The target is a DUF1934 domain-containing protein from Planococcaceae: MTEQAGIPIQLKIVSTFKHPGTKMTQEYHRATGTMHYRDEKRYLRFEEVTEEVTQTLVKFEGSGGFIRRRGVADMRLEFELGKQTKGHYKMHGHTMPLEVYTNRIIHSVGHDRIEYALFQDKQKMGDYTIDYYYTEGN

The starting binder is a nanobody (VHH): QVQLVESGGGLVRTGGSLRLSCAASGSLSGLYIVKWYRQAPGLQREWIATIPSSGKPDYASSVEGRFTGSRENEETVYLYLNNLEPEDTAVYYCEVYDVMRGRSYWGQGTQVTVSS

Co-folded model of the target and the binder:
Amino acid sequence: MTEQAGIPIQLKIVSTFKHPGTKMTQEYHRATGTMHYRDEKRYLRFEEVTEEVTQTLVKFEGSGGFIRRRGVADMRLEFELGKQTKGHYKMHGHTMPLEVYTNRIIHSVGHDRIEYALFQDKQKMGDYTIDYYYTEGN
Amino acid sequence: QVQLVESGGGLVRTGGSLRLSCAASGSLSGLYIVKWYRQAPGLQREWIATIPSSGKPDYASSVEGRFTGSRENEETVYLYLNNLEPEDTAVYYCEVYDVMRGRSYWGQGTQVTVSS
Repeated sequence: MTEQAGIPIQLKIVSTFKHPGTKMTQEYHRATGTMHYRDEKRYLRFEEVTEEVTQTLVKFEGSGGFIRRRGVADMRLEFELGKQTKGHYKMHGHTMPLEVYTNRIIHSVGHDRIEYALFQDKQKMGDYTIDYYYTEGN
Repeated sequence: QVQLVESGGGLVRTGGSLRLSCAASGSLSGLYIVKWYRQAPGLQREWIATIPSSGKPDYASSVEGRFTGSRENEETVYLYLNNLEPEDTAVYYCEVYDVMRGRSYWGQGTQVTVSS
């Protein structure tokens, strides 16, 4: 495999959080990153800066993909539309399994959306939506 | 936004026991990890326990077997301190880490003093 820098992108990321017994909240921020194509798979790679830096890789493939985050906690969520898939988070060397249920995936020009629920030991942890709005260039 | 209040500290004799609590202003029903730390005078803050949203707590070797963490409801997490020794004297803090947001919240601390 040869080295490839990817296509520069500007991102607006909108996250929606609904935890059991609470009101829905929404947060957004901007990032810069790259978009990559490999064997008909599309990847977004970027850093999210909240209180700490989180490095994120998002893969889109067919009706599925994954989100991988590396930061204070590492997290990987696998997605497959309409199915229960696996995920986990890792903090201080401890890995905690998660179950992921993907309700909706939308791909359009400059916009990707994933709607999903997370479970731990069959207990719902929350419902989430993540929107990636991006444009090519700096 | 989560606000945290620790309580249950105080003065206790060597060999005694205390129950510390970390009370949240809202529900911890999502992916929230509660961690306990302590800071003795003149020392760096020391991690002592991690109480995940599900599964077994984890402890520092210095307190394992003597301290027990538990979640008894969605708003409060406890740390039971048993067989206390003078070196356990410190301010004890809880941290709640919001995994999905990547954000920490801290309490103000509760003083534990162990006399000989």

The site spans strands and loops of the target. Its hydrophobic residues include Phe17, Met75, Tyr89, Met91, Met96 and Tyr128, and its acidic ones include Glu27, Glu48, Glu51 and Glu52. Numbering runs sequentially along each chain, not by an antibody scheme. Every structure and verdict on binding here is predicted, and none is measured.

## Step 1: Arg101

The first mutation is aspartate in place of Arg101, a CDR3 residue that lies against target Phe17, hydrogen-bonds to Thr25 and forms a salt bridge with Glu27. It is predicted to diminish binding sharply. The model can no longer place the binder reliably, probably because a short acid cannot keep those contacts and would repel Glu27.

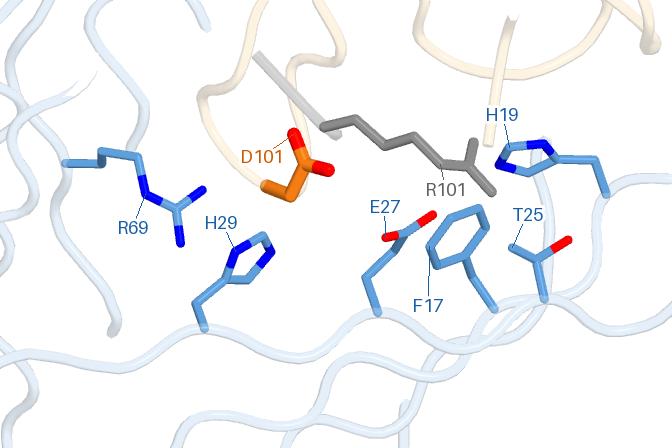
Aspartate (orange) in place of Arg101 (gray), with target residues including Phe17, Thr25 and Glu27 in blue. Dashes in these pictures mark polar contacts in a single prediction; some don't hold up in repeat predictions, and the text doesn't count them.

## Step 2: Met100

Tyrosine goes in place of Met100, which reaches from CDR3 into a pocket of target Phe17, Met75, Tyr116, Leu118 and Tyr128. By the model, this variant is far less likely to bind. No dependable pose emerges, which suggests that the pocket accepts a flexible chain more readily than a rigid, bulky ring.

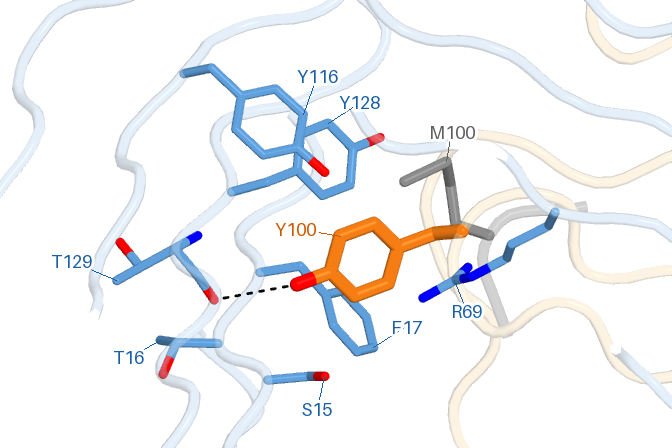
Tyrosine in place of Met100, with target Phe17, Tyr116 and Tyr128.

## Step 3: Gly30

In CDR1, valine goes in place of Gly30, which only grazes target His19 and Met125. Predicted binding diminishes. Valine meets target Met96, Gln120 and Met125, and its backbone hydrogen-bonds to Tyr89, but binder Ser29, Leu31 and Ser53 each lose a contact. Making room for the side chain seems to shift the binder.

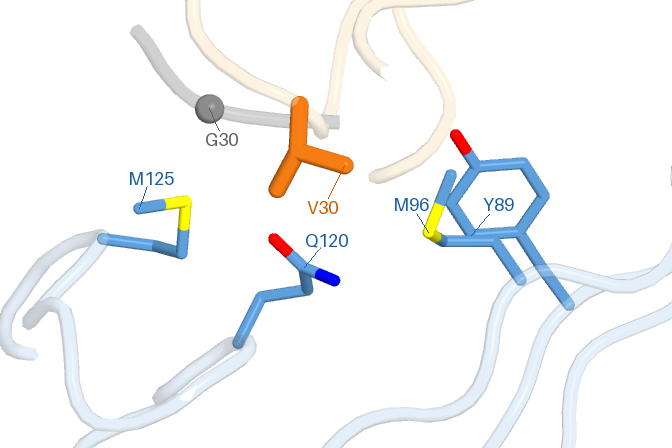
Valine in place of Gly30, with the old binder overlaid on the new pose near target Tyr89, Met96, Gln120 and Met125.

## Step 4: Ser54

This step puts asparagine in place of Ser54, a CDR2 residue that touches target Gln120 and hydrogen-bonds to Asp121. The model finds binding about as likely as before. Asparagine makes the same contacts, apparently adding nothing, and serine stays.

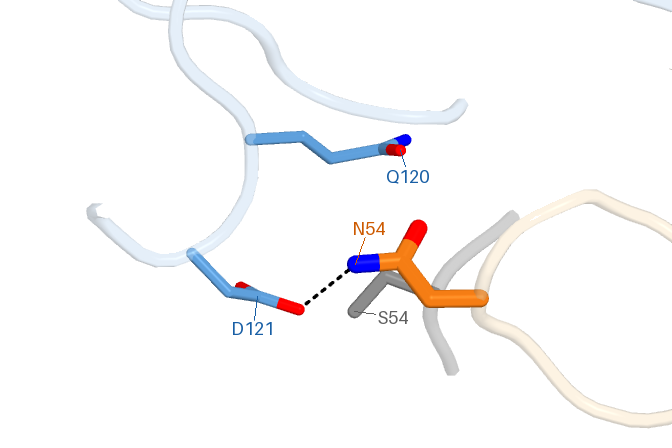
Asparagine in place of Ser54, beside target Gln120 and Asp121.

## Step 5: Gly102

Arginine goes in place of Gly102 in CDR3, where glycine scarcely reaches target Thr50. The mutation is predicted to boost binding, giving a new best design so far.

Arginine forms a salt bridge with target Glu48, hydrogen-bonds to Thr54 and lies against Glu52 and Arg69. Binder Tyr97 also gains a hydrogen bond to target Glu52, and binder Lys35 reaches target His92. Engaging this acidic patch seems to outweigh both the nearby positive charge of Arg69 and the hydrogen bonds lost by binder Ser29 and Met100.

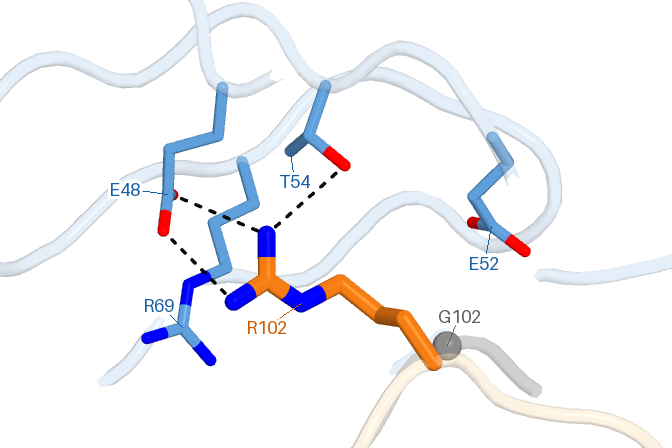
Arginine in place of Gly102, among target Glu48, Glu52, Thr54 and Arg69.

## Step 6: Ser29

With Arg102 carried forward, aspartate goes in place of Ser29, a CDR1 residue that now just brushes target Pro20 and Met125. Predicted binding is essentially unchanged, and the mutation is not kept. Aspartate finds no lasting partner, so the position appears peripheral.

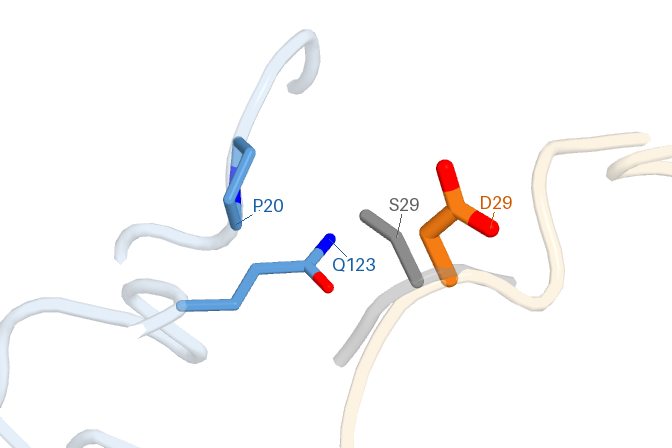
Aspartate in place of Ser29, with target Pro20 and Gln123.

## Step 7: Ser54

Asparagine in place of Ser54 returns, now in the Arg102 design, where serine still contacts target Gln120 and Asp121. The variant is about as likely to bind, by the model. Asparagine again reproduces the packing and the hydrogen bond, and serine is retained.

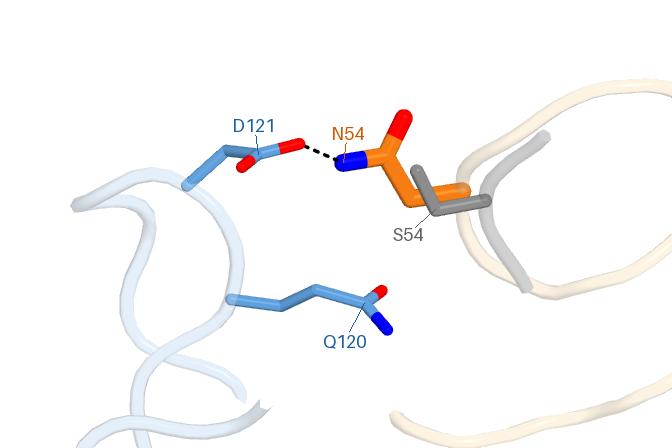
Asparagine in place of Ser54, next to target Gln120 and Asp121.

## Step 8: Leu31

The next mutation is tyrosine in place of Leu31, which sits in CDR1 against target Tyr89, Leu98 and Met125. By the model, binding becomes less likely. Tyrosine keeps Met125 but leaves the other two and hydrogen-bonds to target His19, while binder Tyr32 loses its own bond to that histidine. The larger ring probably sacrifices hydrophobic packing merely to take over a neighbour's partner.

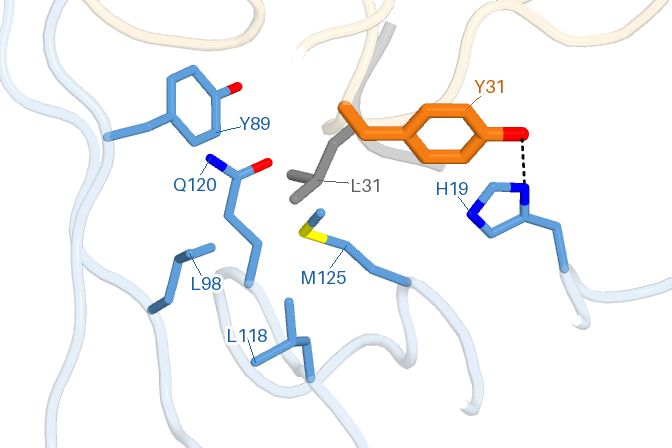
Tyrosine in place of Leu31, with target His19, Tyr89, Leu98 and Met125.

## Step 9: Ser54

Here aspartate goes in place of Ser54, the neighbour of target Gln120 and Asp121. Predicted binding holds about level, so serine remains. Aspartate rests on target Met96, with its charge near Asp121 and no hydrogen bond to it, and several other contacts shift. That even this is tolerated suggests the bond to Asp121 matters little.

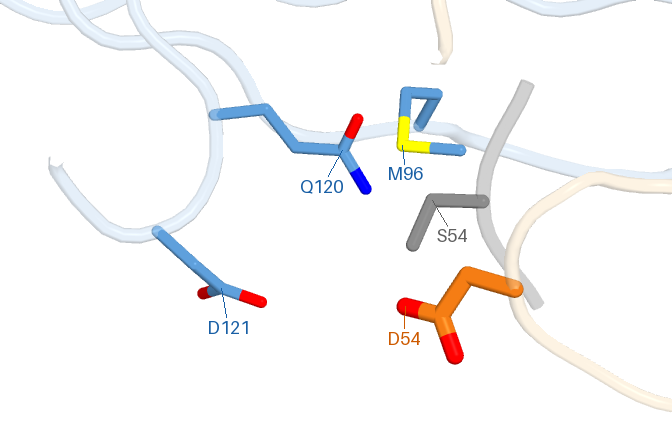
Aspartate in place of Ser54, near target Met96, Gln120 and Asp121.

## Step 10: Pro52

Phenylalanine goes in place of Pro52, a CDR2 residue with no consistent target contact. The model rates this variant far more likely to bind, and it becomes the best design so far.

The ring settles against target Tyr89, His94 and Met96. Next to it, the backbone of binder Ser53 gains hydrogen bonds to target Tyr89 and Gln120, although binder Leu31 lets go of Tyr89. Phenylalanine probably covers unused nonpolar surface and helps seat the loop.

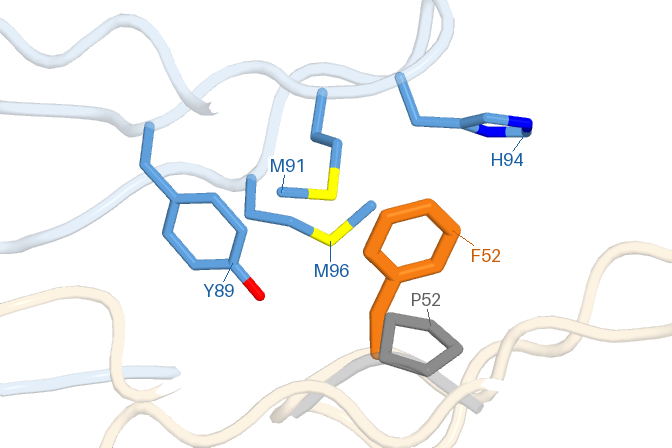
Phenylalanine in place of Pro52, with target Tyr89, Met91, His94 and Met96.

## Step 11: Asp58

In the design carrying Phe52 and Arg102, threonine goes in place of Asp58, a CDR2 residue that touches and hydrogen-bonds to target His94. This is predicted to diminish binding. Threonine keeps the touch but loses the bond, suggesting that the carboxylate is the better partner for the histidine.

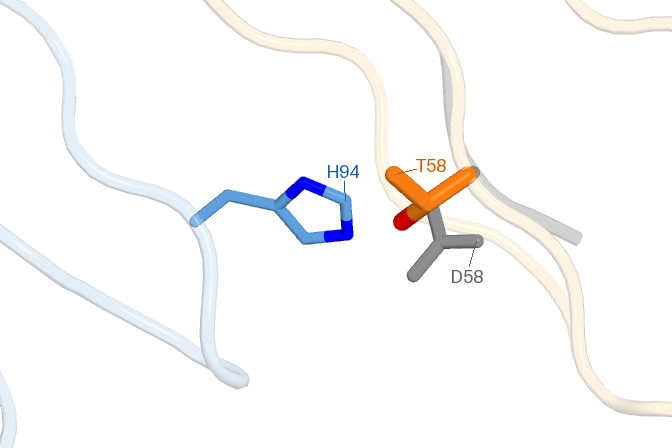
Threonine in place of Asp58, beside target His94.

## Step 12: Phe52

This step tries valine in place of Phe52, whose ring covers target Tyr89, His94 and Met96. Binding is much less likely, by the model. Valine reaches only Met96, and the backbone hydrogen bonds of binder Ser53 disappear. Like proline, it seems too small to span the patch, so hydrophobicity alone is probably not enough.

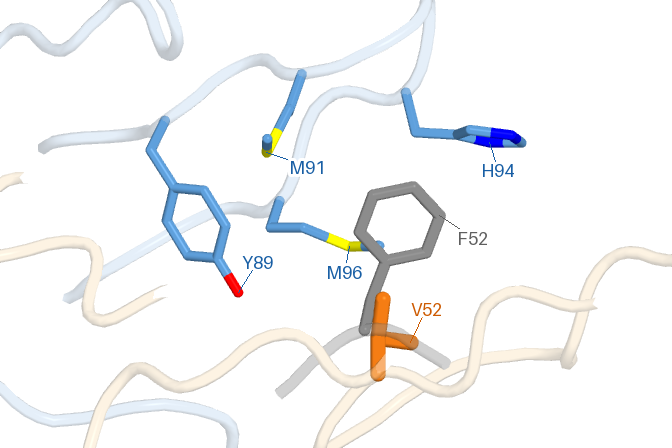
Valine in place of Phe52, with target Tyr89, Met91, His94 and Met96.

## Step 13: Ile33

Tyrosine goes in place of Ile33, which presses from CDR1 onto target Tyr89 and Met91. Predicted binding diminishes greatly. Tyrosine retains only Met91, binder Ser53 loses its backbone hydrogen bonds, and binder Tyr32 stops packing against target His19. The added bulk may unsettle both loops around Tyr89.

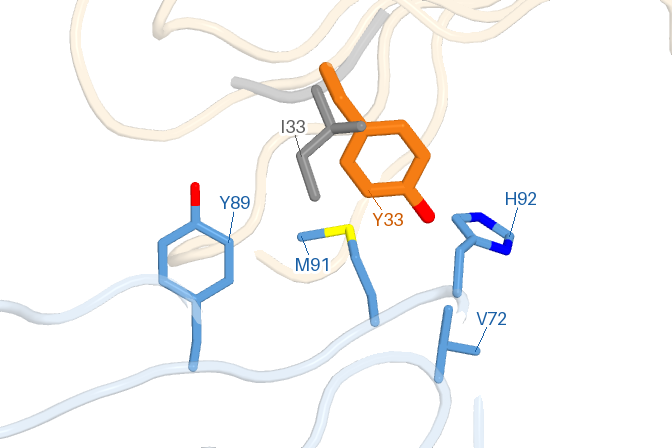
Tyrosine in place of Ile33, near target Val72, Tyr89, Met91 and His92.

## Step 14: Lys35

The mutation is asparagine in place of Lys35, a CDR1 residue lying along target Met91 and His92. It leaves the nanobody less likely to bind, by the model. Asparagine hardly reaches either residue, and new contacts from binder Thr50 and Phe52 do not compensate. Lysine's length is probably what helps here.

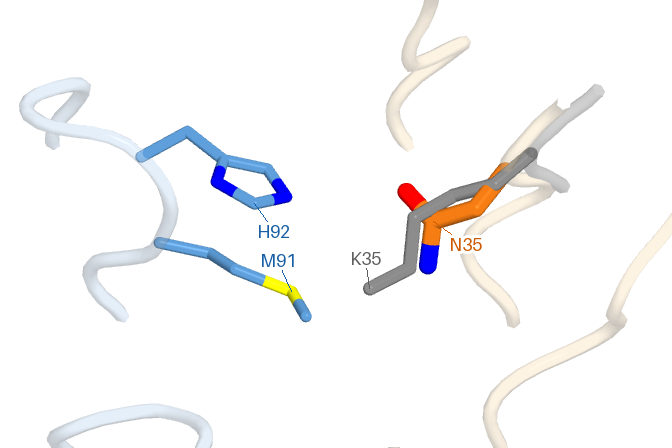
Asparagine in place of Lys35, with target Met91 and His92.

## Step 15: Tyr97

In CDR3, arginine goes in place of Tyr97, which hydrogen-bonds to target Glu52 and rests against Val72 and Met91. The model predicts diminished binding. Arginine forms a salt bridge with Glu52 and keeps both nonpolar contacts, but binder Arg102 loses touch with Glu52 and binder Ser53 loses its backbone bonds. The ring may support the surrounding interface in a way that a charge pair cannot.

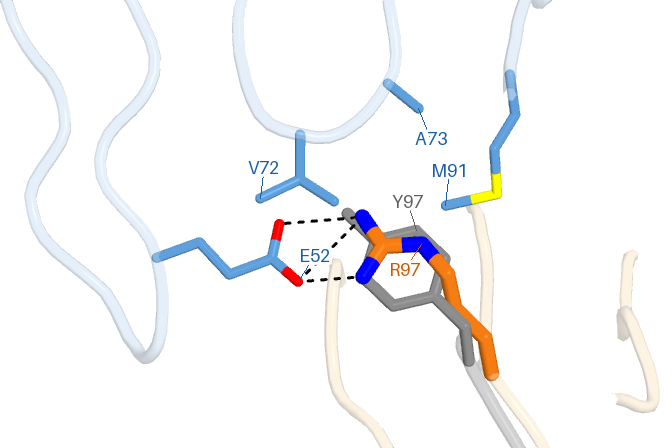
Arginine in place of Tyr97, among target Glu52, Val72, Ala73 and Met91.

## Step 16: Arg103

Lysine goes in place of Arg103, a CDR3 residue that forms a salt bridge with target Glu27 and touches Glu51. The predicted chance of binding hardly moves, and arginine stays. Lysine preserves both contacts, so either long, positive side chain seems to serve.

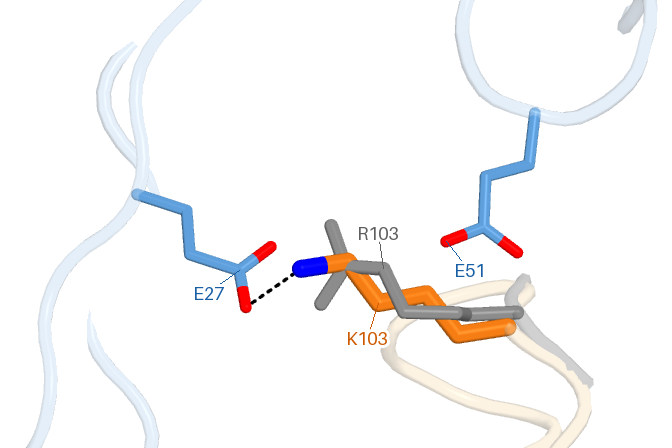
Lysine in place of Arg103, with target Glu27 and Glu51.

## The resulting design

The best design overall has phenylalanine in place of Pro52 and arginine in place of Gly102: QVQLVESGGGLVRTGGSLRLSCAASGSLSGLYIVKWYRQAPGLQREWIATIFSSGKPDYASSVEGRFTGSRENEETVYLYLNNLEPEDTAVYYCEVYDVMRRRSYWGQGTQVTVSS

By the model, it is far more likely to bind than the starting nanobody, and its interface is predicted with confidence.

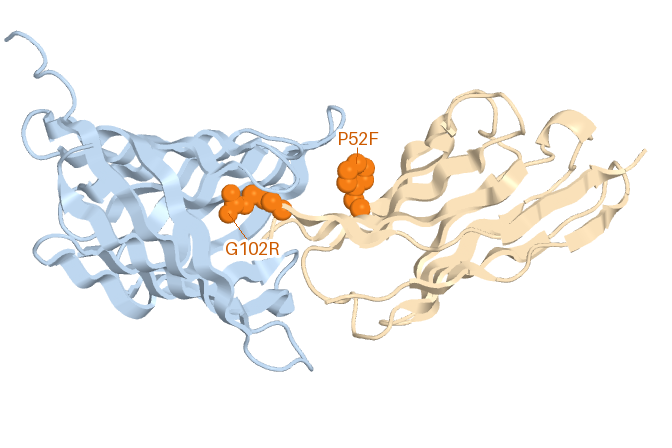
The whole final complex, with the target pale blue, the binder pale orange, and binder Phe52 and Arg102 as orange spheres.

## What this target wants

The predictions favor a CDR3 with a hydrophobic anchor followed by positive charges. Binder Met100 fills the pocket around target Phe17 and Tyr128, while Arg101 and Arg102 pair with target Glu27 and Glu48, respectively. Binder position 103 accepts arginine or lysine. Positive charge does not help everywhere, since tyrosine is favored over arginine at binder position 97.

Around target Tyr89, Met91 and His94, the predictions favor closely matched sizes in the binder: an aromatic ring at 52, aliphatic residues at 31 and 33, and a long side chain at 35. Hydrogen bonds from binder Asp58 and the Ser53 backbone appear to support this packing. Binder positions 29 and 54 tolerate the small polar replacements tried, with no predicted gain.

The changes to avoid most in the binder, by the model, are an acid at 101, tyrosine at 33 or 100, and a small side chain at 52. Tyrosine at 31, valine at 30, asparagine at 35 and threonine at 58 also diminish predicted binding, even though each brings new contacts somewhere in the interface.